# Mutating a minibinder against a methylmalonyl-CoA mutase subunit

Target, a methylmalonyl-CoA mutase subunit: MAQKTIHRIKILVAKLGLDGHDRGALVLCQAFRDAGMEVIYSGLFATPTRIAKIVEDEDVDAVALSLLNGAHLTLFPRVVKELKKKGIRDVLIVGGGVIPEDDKKPLEKAGITGNFGPGTTLSTIVNHISKNVRKLRRK

Starting binder: MSLEEFSDRFLGFFIFYGEFYPLYVYYKRFIRTGDAEELLRAIERAAEEAGRYNETAARLLEEFLRLLRELAR

The predicted pose of the binder on its target:
Amino acid sequence: MAQKTIHRIKILVAKLGLDGHDRGALVLCQAFRDAGMEVIYSGLFATPTRIAKIVEDEDVDAVALSLLNGAHLTLFPRVVKELKKKGIRDVLIVGGGVIPEDDKKPLEKAGITGNFGPGTTLSTIVNHISKNVRKLRRK
Amino acid sequence: MSLEEFSDRFLGFFIFYGEFYPLYVYYKRFIRTGDAEELLRAIERAAEEAGRYNETAARLLEEFLRLLRELAR
């Protein structure tokens, strides 16, 4: 029986909006690589439209949306909308940033999972992605 | 608490608080050398400074300081 018949998780790490700080995203990228994932980084100032194009072009399994400036209730759902416009439905969308507890349920209803905030461990984030990508692949 | 558990929590911090990236540099030196002294002092200074403007960051940094001190005993 061949090992590695299941390809690696391919994840897009995306810095949305006018957030000019990329150091945390680089640490996250390295953590995902250490977990065996293939990582694509959007660069700074990604728009929902550009994120959706990268997802389409690279055929990623997951998108980790990073935004620290409080616009997550606006920008994260716009990513979902842009993906739907392209007919993309089987991509895990994971939110992260300074996200108030009251904002988490609206984000979940919009299709953004995890919505991790300060204090979350790396292993919690990695395990969320691994578990939920596996679920999507079994469809 | 193990080094792996400390690292899991400490590295998670930088995802949300990238302005504290200089602490990541000290963390990497600690991992390479086994000497926590630089990192301990850097976390202590960062926690005191963060206490002036970001209570959540300060609380997490104080927790990391406590955990690293226990690990270094």

All structures and mutation outcomes here are computed predictions, not measurements.

## 1. Ile15Val

Ile15, in the binder's first helix, rests against target Leu28 and Leu122. Owing to Ile15Val, the complex is predicted to strengthen, and this design becomes the current lead. Val15 keeps Leu28 but gives up Leu122, so a smaller hydrophobic side chain may let the helix settle more comfortably.

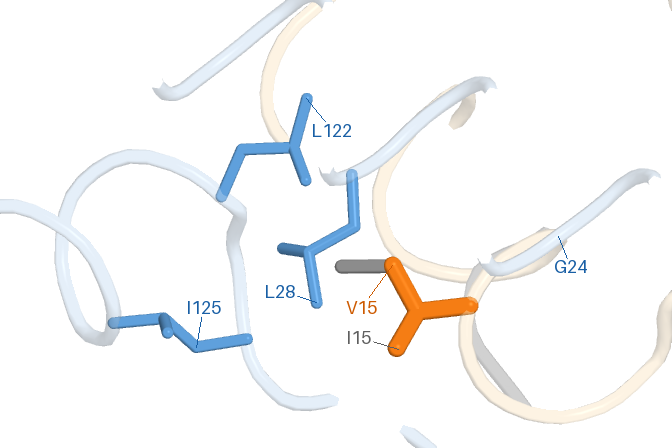
Ile15Val, with the old side chain gray, the new one orange, and target Gly24, Leu28, Leu122 and Ile125 blue. Here and below, any dashes link polar atoms that lie close in one sampled model; the discussion ignores those that don't recur across predictions.

## 2. Phe16Ile+Tyr21Thr

Binder Phe16 lies against target Gly97, Phe116, Gly117, Pro118 and Thr120, while Tyr21, in the second helix, meets target Arg23. The change hurts predicted binding and is dropped. The binder cannot be placed reliably, so lost aromatic packing is only a possible explanation.

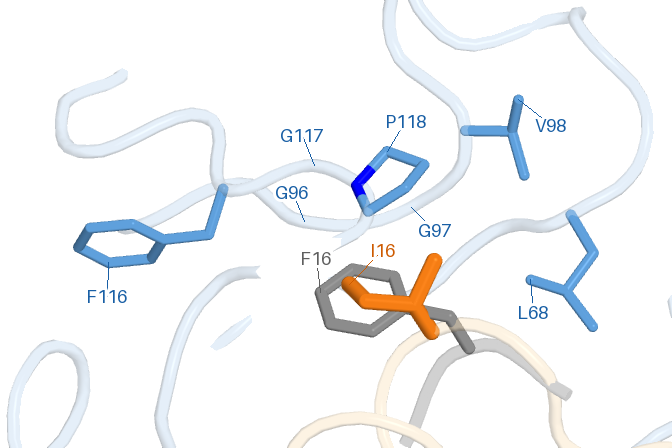
Phe16Ile with target Gly97, Phe116, Gly117 and Pro118.

## 3. Gly18Pro

Gly18, in a binder loop, only grazes target Arg23 and Gly24. The model says Gly18Pro strengthens the interface, and it joins the current lead. Pro18 reaches target His21 and Leu68, probably filling space that glycine leaves empty while suiting the loop's bend.

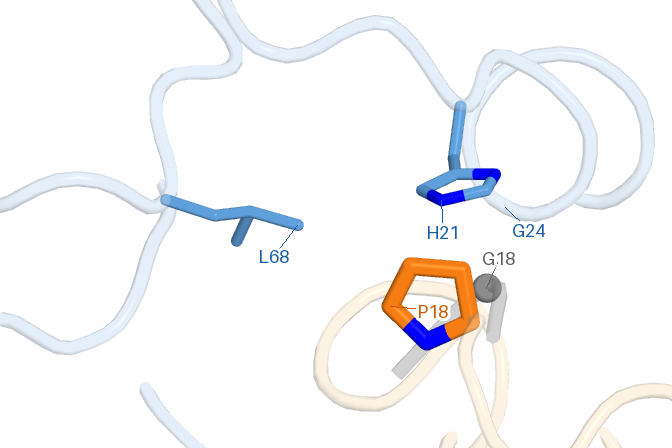
Gly18Pro with target His21, Gly24 and Leu68.

## 4. Tyr21Phe+Phe30Tyr+Thr56Tyr

Binder Tyr21 touches target Arg23, Phe30 has no lasting target contact, and Thr56, in the fourth helix, brushes target Pro118. Taken together, the mutations appear binding-neutral in the model and are not kept. Phe21 adds target Val27, and Tyr56 leans on Pro118 and hydrogen-bonds to its backbone. These extra contacts bring no evident net benefit.

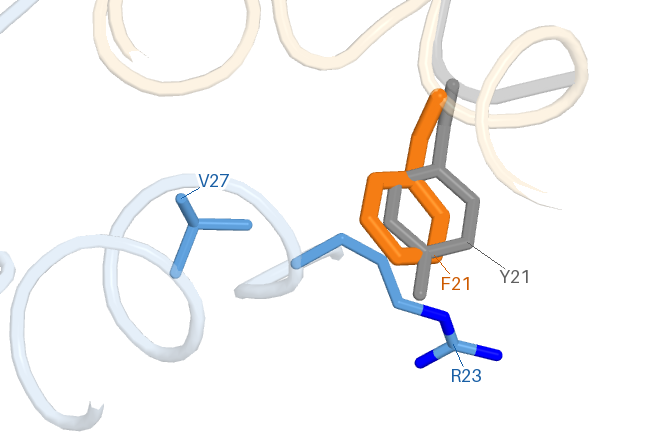
Tyr21Phe with target Arg23 and Val27.

## 5. Pro18Val

Binder Pro18 sits against target His21 and Leu68. Owing to Pro18Val, the modelled complex weakens sharply, so proline stays. No reliable binding arrangement emerges. Valine branches close to the backbone and may suit this loop poorly.

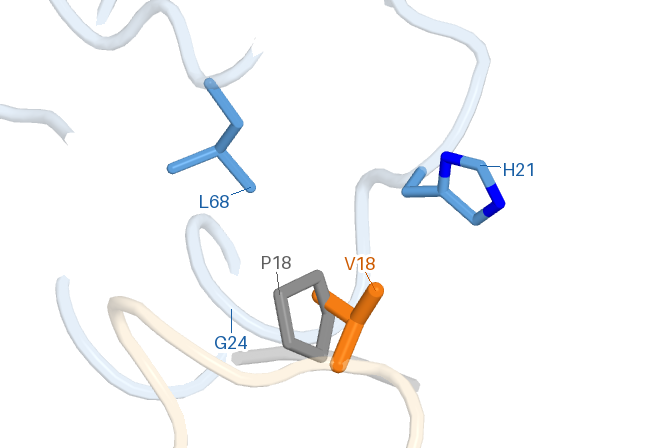
Pro18Val with target His21, Gly24 and Leu68.

## 6. Phe14Asn+Tyr21Phe

Phe14, in the binder's first helix, skims target Gly24 and Val27, and Tyr21 touches target Arg23. The change hurts predicted binding badly and is discarded. Asn14 meets Val27 and Phe21 keeps Arg23, but despite gains elsewhere, binder Leu60 loses target Pro118 and Gly119. The polar asparagine may shift the binder's seating, though its effect is not isolated.

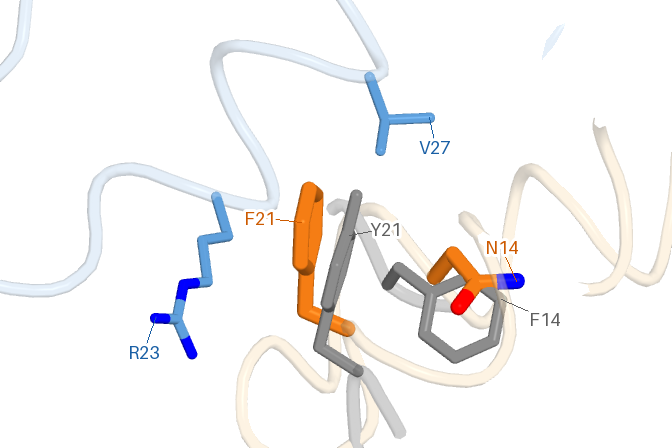
Phe14Asn+Tyr21Phe with target Arg23 and Val27.

## 7. Gly12Ser+Phe14Leu

On the binder's first helix, Gly12 lightly touches target Thr120 and Leu122, and Phe14 skims target Gly24 and Val27. The model says the pair weakens the interface, so the current lead stands.

Ser12 hydrogen-bonds to the Thr120 backbone and contacts target Thr121 and Leu122, while Leu14 and several binder neighbors meet Val27. However, binder Asp8 loses its backbone bond to Leu122, Phe16 loses Thr120, and Leu60 loses target Pro118. The new contacts may displace more useful ones.

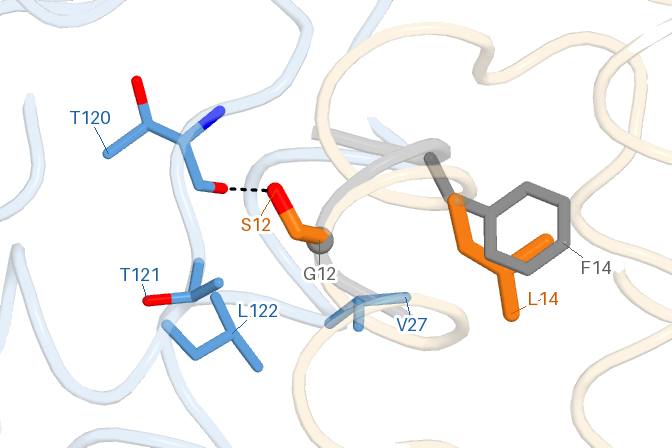
Gly12Ser+Phe14Leu with target Val27, Thr120, Thr121 and Leu122.

## 8. Val15Ile+Thr56Lys

Binder Val15 contacts target Leu28, and Thr56 brushes target Pro118. Taken as a pair, the mutations appear to disfavor modelled binding and are dropped. Ile15 regains target Leu122, while Lys56 remains at the fringe. Design 1 suggests that restoring isoleucine could explain the loss, leaving lysine's role uncertain.

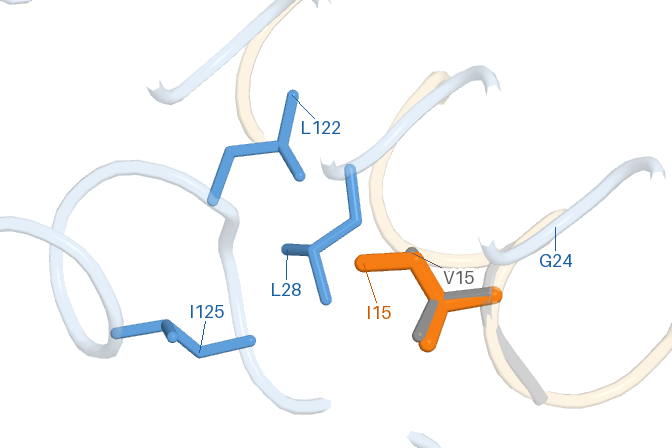
Val15Ile with target Gly24, Leu28, Leu122 and Ile125.

## 9. Gly12Ala+Tyr17Met+Tyr21Phe

Binder Gly12 grazes target Thr120 and Leu122, loop residue Tyr17 rests on target Pro118, and Tyr21 meets target Arg23. Owing to these mutations, the complex is predicted to strengthen, and all three enter the current lead.

Ala12 nestles against target Thr121 and Leu122, while Met17 and Phe21 keep their predecessors' partners. Binder Phe16 gains target Ile125, and Asp8 loses Thr121. Alanine plausibly fills a small gap and steadies the helix, but the credit belongs to the set.

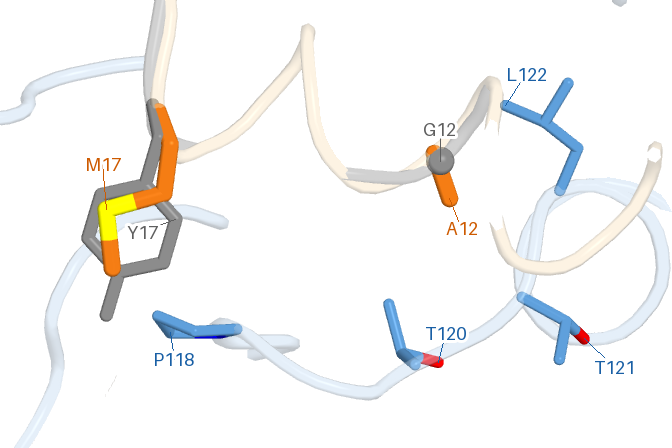
Gly12Ala+Tyr17Met with target Pro118, Thr120, Thr121 and Leu122.

## 10. Glu19Gln+Phe21Asp

Binder loop residue Glu19 has no consistent target contact, and Phe21 lies along target Arg23. The change helps predicted binding, and both mutations carry forward.

Gln19 still has no steady partner, and Asp21 stays against Arg23. Binder Phe14 and Tyr24 now reach Arg23 too, Val15 gains target Gly24, and Phe16 loses target Ile125. Moving a negative charge toward the arginine may help, although no salt bridge appears and neither mutation is tested alone.

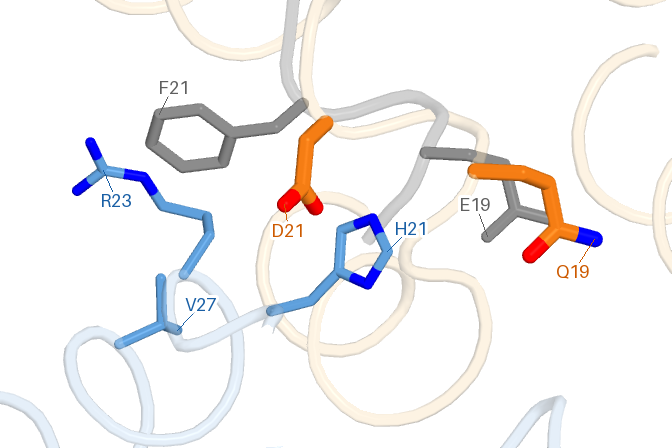
Glu19Gln+Phe21Asp with target His21, Arg23 and Val27.

## 11. Asp8Gly

Asp8, in the binder's first helix, hydrogen-bonds to the backbone of target Leu122 and Ser123 and to the Ser123 side chain. Taken on its own, Asp8Gly appears to strongly disfavor binding in the model and is rejected. Gly8 loses these bonds and only skims target Thr121 and Leu122. Aspartate probably caps the start of a target helix, where exposed backbone NH groups welcome a negative charge.

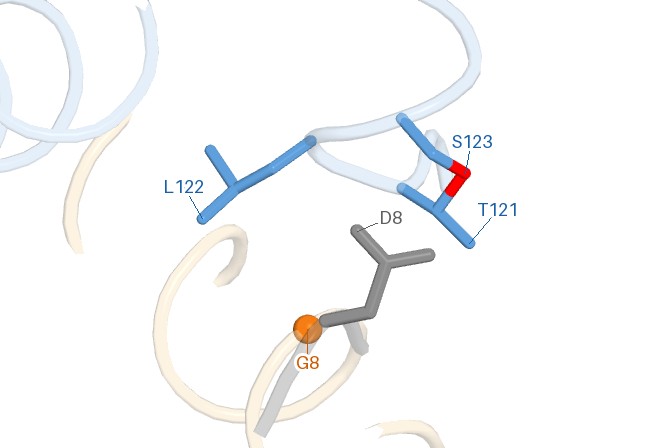
Asp8Gly with target Thr121, Leu122 and Ser123.

## 12. Tyr24Arg

Tyr24, in the binder's second helix, leans on target Arg23. The model says Tyr24Arg weakens the interface, so tyrosine stays. Arg24 puts a positive charge beside Arg23, while binder Phe14 loses Arg23 and Val15 loses target Gly24. Repulsion likely outweighs the gains, which include a salt bridge from binder Asp21 to Arg23.

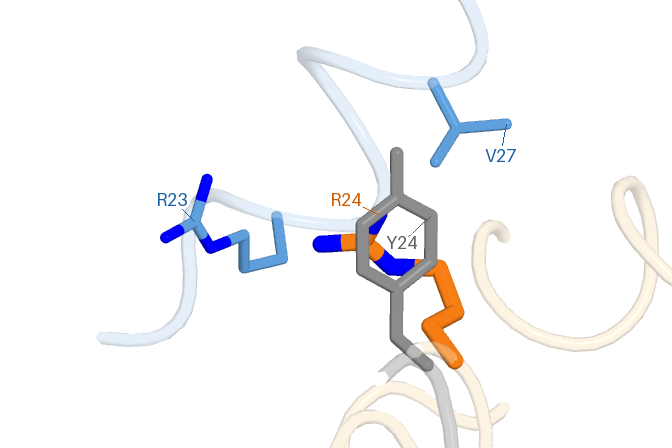
Tyr24Arg with target Arg23 and Val27.

## 13. Asp8Asn+Ala12Thr

Binder Asp8 bonds to target Leu122 and Ser123, and Ala12 touches target Thr121 and Leu122. Owing to the pair, the predicted complex weakens greatly, and neither is kept. Asn8 preserves the hydrogen bonds but loses packing against Ser123. Thr12 bonds to the backbone of target Thr120, a residue binder Phe16 no longer touches. Lost charge at binder position 8, crowding at 12, or both could be responsible.

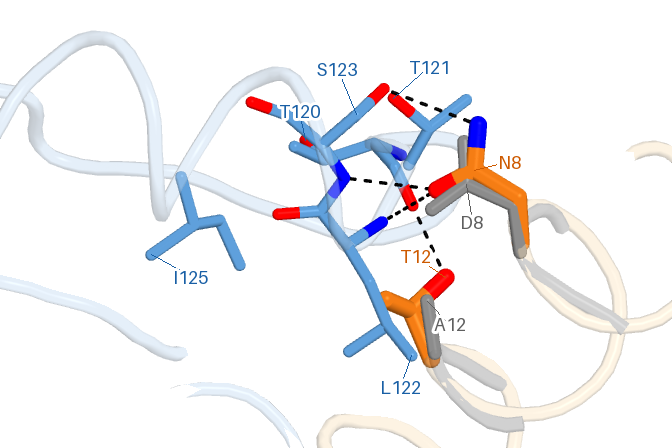
Asp8Asn+Ala12Thr with target Thr120, Thr121, Leu122 and Ser123.

## 14. Asp8Gly+Phe16Tyr

Binder Asp8 bonds to target Leu122 and Ser123, while Phe16 covers target Gly97, Phe116 through Pro118, and Thr120. The change hurts predicted binding severely and is dropped. Gly8 forfeits the hydrogen bonds, and Tyr16 gains one to the Gly117 backbone but loses Thr120. Asp8Gly alone causes a large loss, so tyrosine evidently fails to rescue it, and its own effect is unknown.

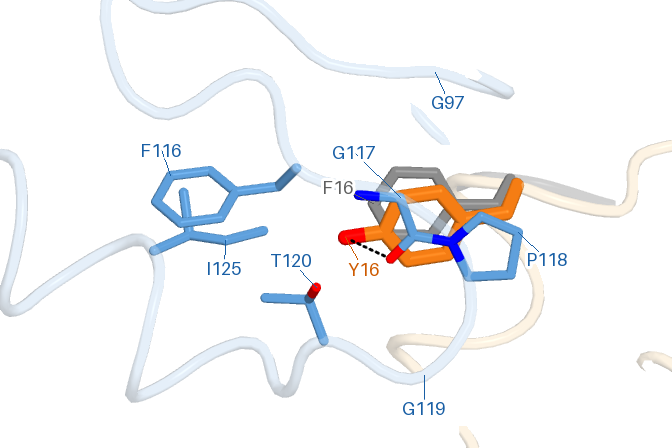
Phe16Tyr with target Gly97, Phe116, Gly117, Pro118 and Thr120.

## 15. Pro18Arg

Binder Pro18 contacts target His21 and Leu68. The model says Pro18Arg leaves the interface about as strong as before, and the current lead keeps proline. Arg18 retains Leu68 and forms a salt bridge with target Asp19, which may offset losing the His21 contact and proline's rigidity.

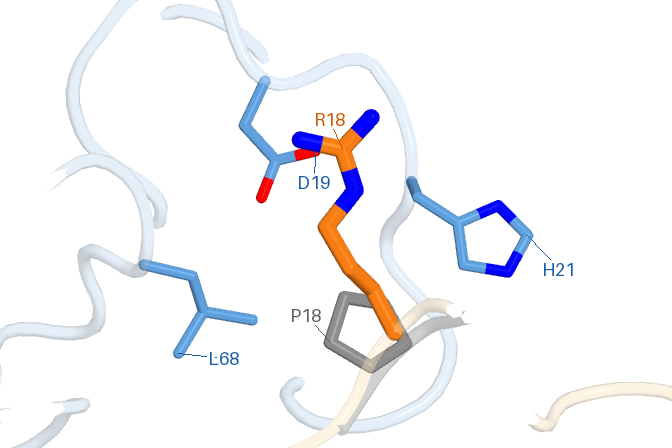
Pro18Arg with target Asp19, His21 and Leu68.

## 16. Asp8Gln

Binder Asp8 engages the backbone of target Leu122 and Ser123, plus the serine's hydroxyl. Taken on its own, Asp8Gln appears to disfavor modelled binding heavily and is not adopted. Gln8 keeps the backbone bonds but misses the hydroxyl. A longer, neutral side chain probably makes a poorer helix cap.

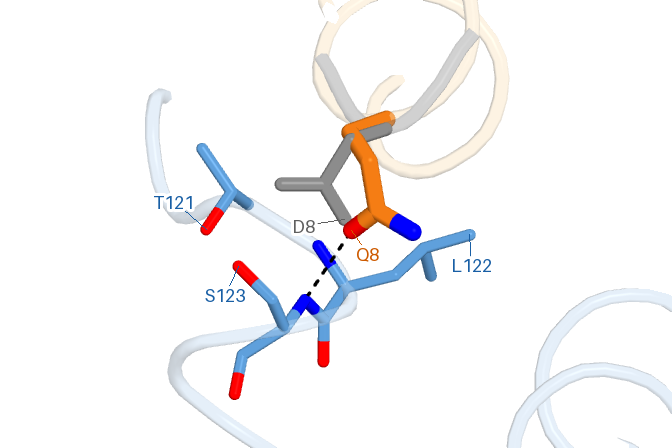
Asp8Gln with target Thr121, Leu122 and Ser123.

## 17. Phe16Leu

Binder Phe16 spans target Gly97, Phe116, Gly117, Pro118 and Thr120. Owing to Phe16Leu, the computed complex weakens markedly, so phenylalanine stays. Leu16 trades Gly97 for target Gly96, binder Phe14 loses target Arg23, and binder Asp21 approaches the like-charged target Asp22. A flat ring likely fits this glycine-rich surface better than a branched aliphatic chain, consistent with design 2.

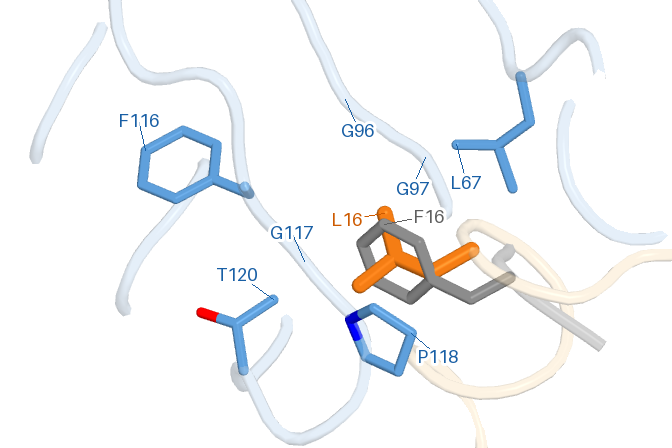
Phe16Leu with target Gly96, Gly97, Phe116, Gly117, Pro118 and Thr120.

## 18. Asp8Glu

Binder Asp8 hydrogen-bonds to both target Leu122 and Ser123. The Asp8Glu change hurts predicted binding greatly and is discarded. Glu8 holds Ser123 but loses the bonds to Leu122. The charge is unchanged, so the extra methylene probably spoils the geometry.

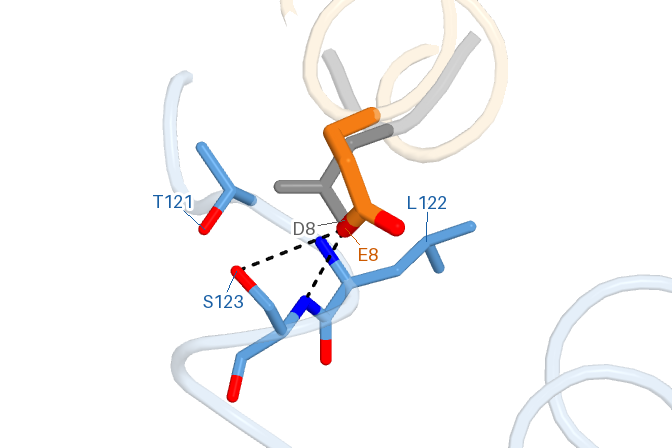
Asp8Glu with target Thr121, Leu122 and Ser123.

## 19. Thr56Val

In the current lead, binder Thr56 rests on target Pro118. The model says Thr56Val leaves the interface essentially intact, and threonine is retained. The similarly shaped Val56 makes the same contact, suggesting that the hydroxyl matters little.

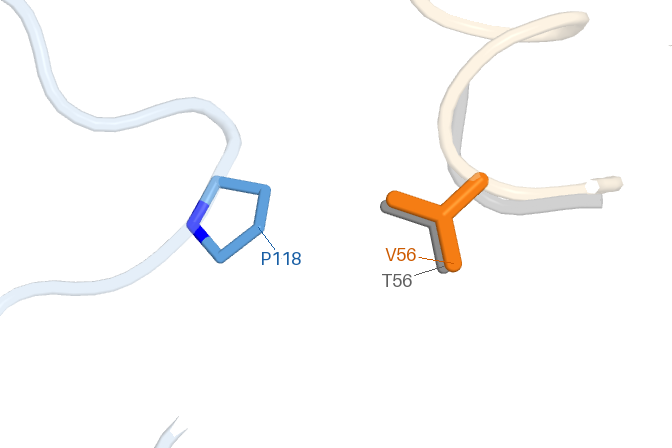
Thr56Val with target Pro118.

## What the predictions favor

Design 10 is the best overall, with a confidently modelled interface and much better predicted binding than the start. It carries Gly12Ala+Ile15Val+Tyr17Met+Gly18Pro+Glu19Gln+Tyr21Asp.

Final binder: MSLEEFSDRFLAFFVFMPQFDPLYVYYKRFIRTGDAEELLRAIERAAEEAGRYNETAARLLEEFLRLLRELAR

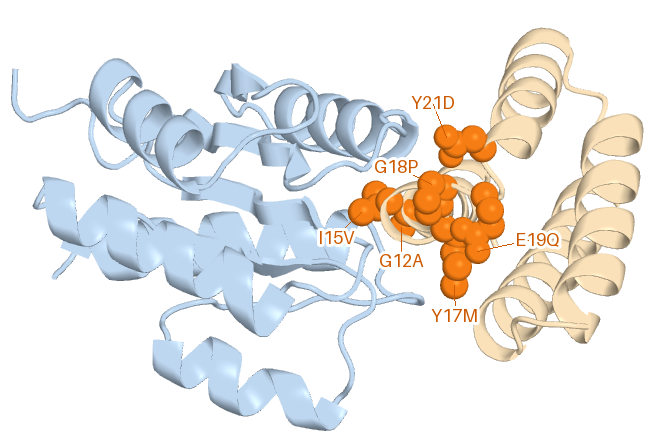
The final complex, with the target pale blue, the binder pale orange, and side chains that differ from the start as orange spheres.

The predictions favor two binder anchors. Position 8 needs aspartate's short, charged side chain at target Leu122 and Ser123, where glycine, glutamine and even glutamate fare far worse. Position 16 prefers phenylalanine's flat ring against target Gly97 and Phe116 through Pro118.

Between the anchors, small hydrophobic binder residues are favored: valine at 15 against target Leu28 and, on evidence from combined mutations, alanine at 12 against target Thr121 and Leu122. Binder position 18 does well reaching target Leu68 with proline or arginine. The best design also surrounds target Arg23 with Phe14, Asp21 and Tyr24, and target Pro118 with Met17, Thr56 and Leu60, with valine serving equally at 56.

The predictions argue against leucine at binder position 16, valine at 18 and a positive charge beside target Arg23. Added contacts are no guarantee of improvement, especially when they disturb Asp8, Phe16 or Leu60 on the binder.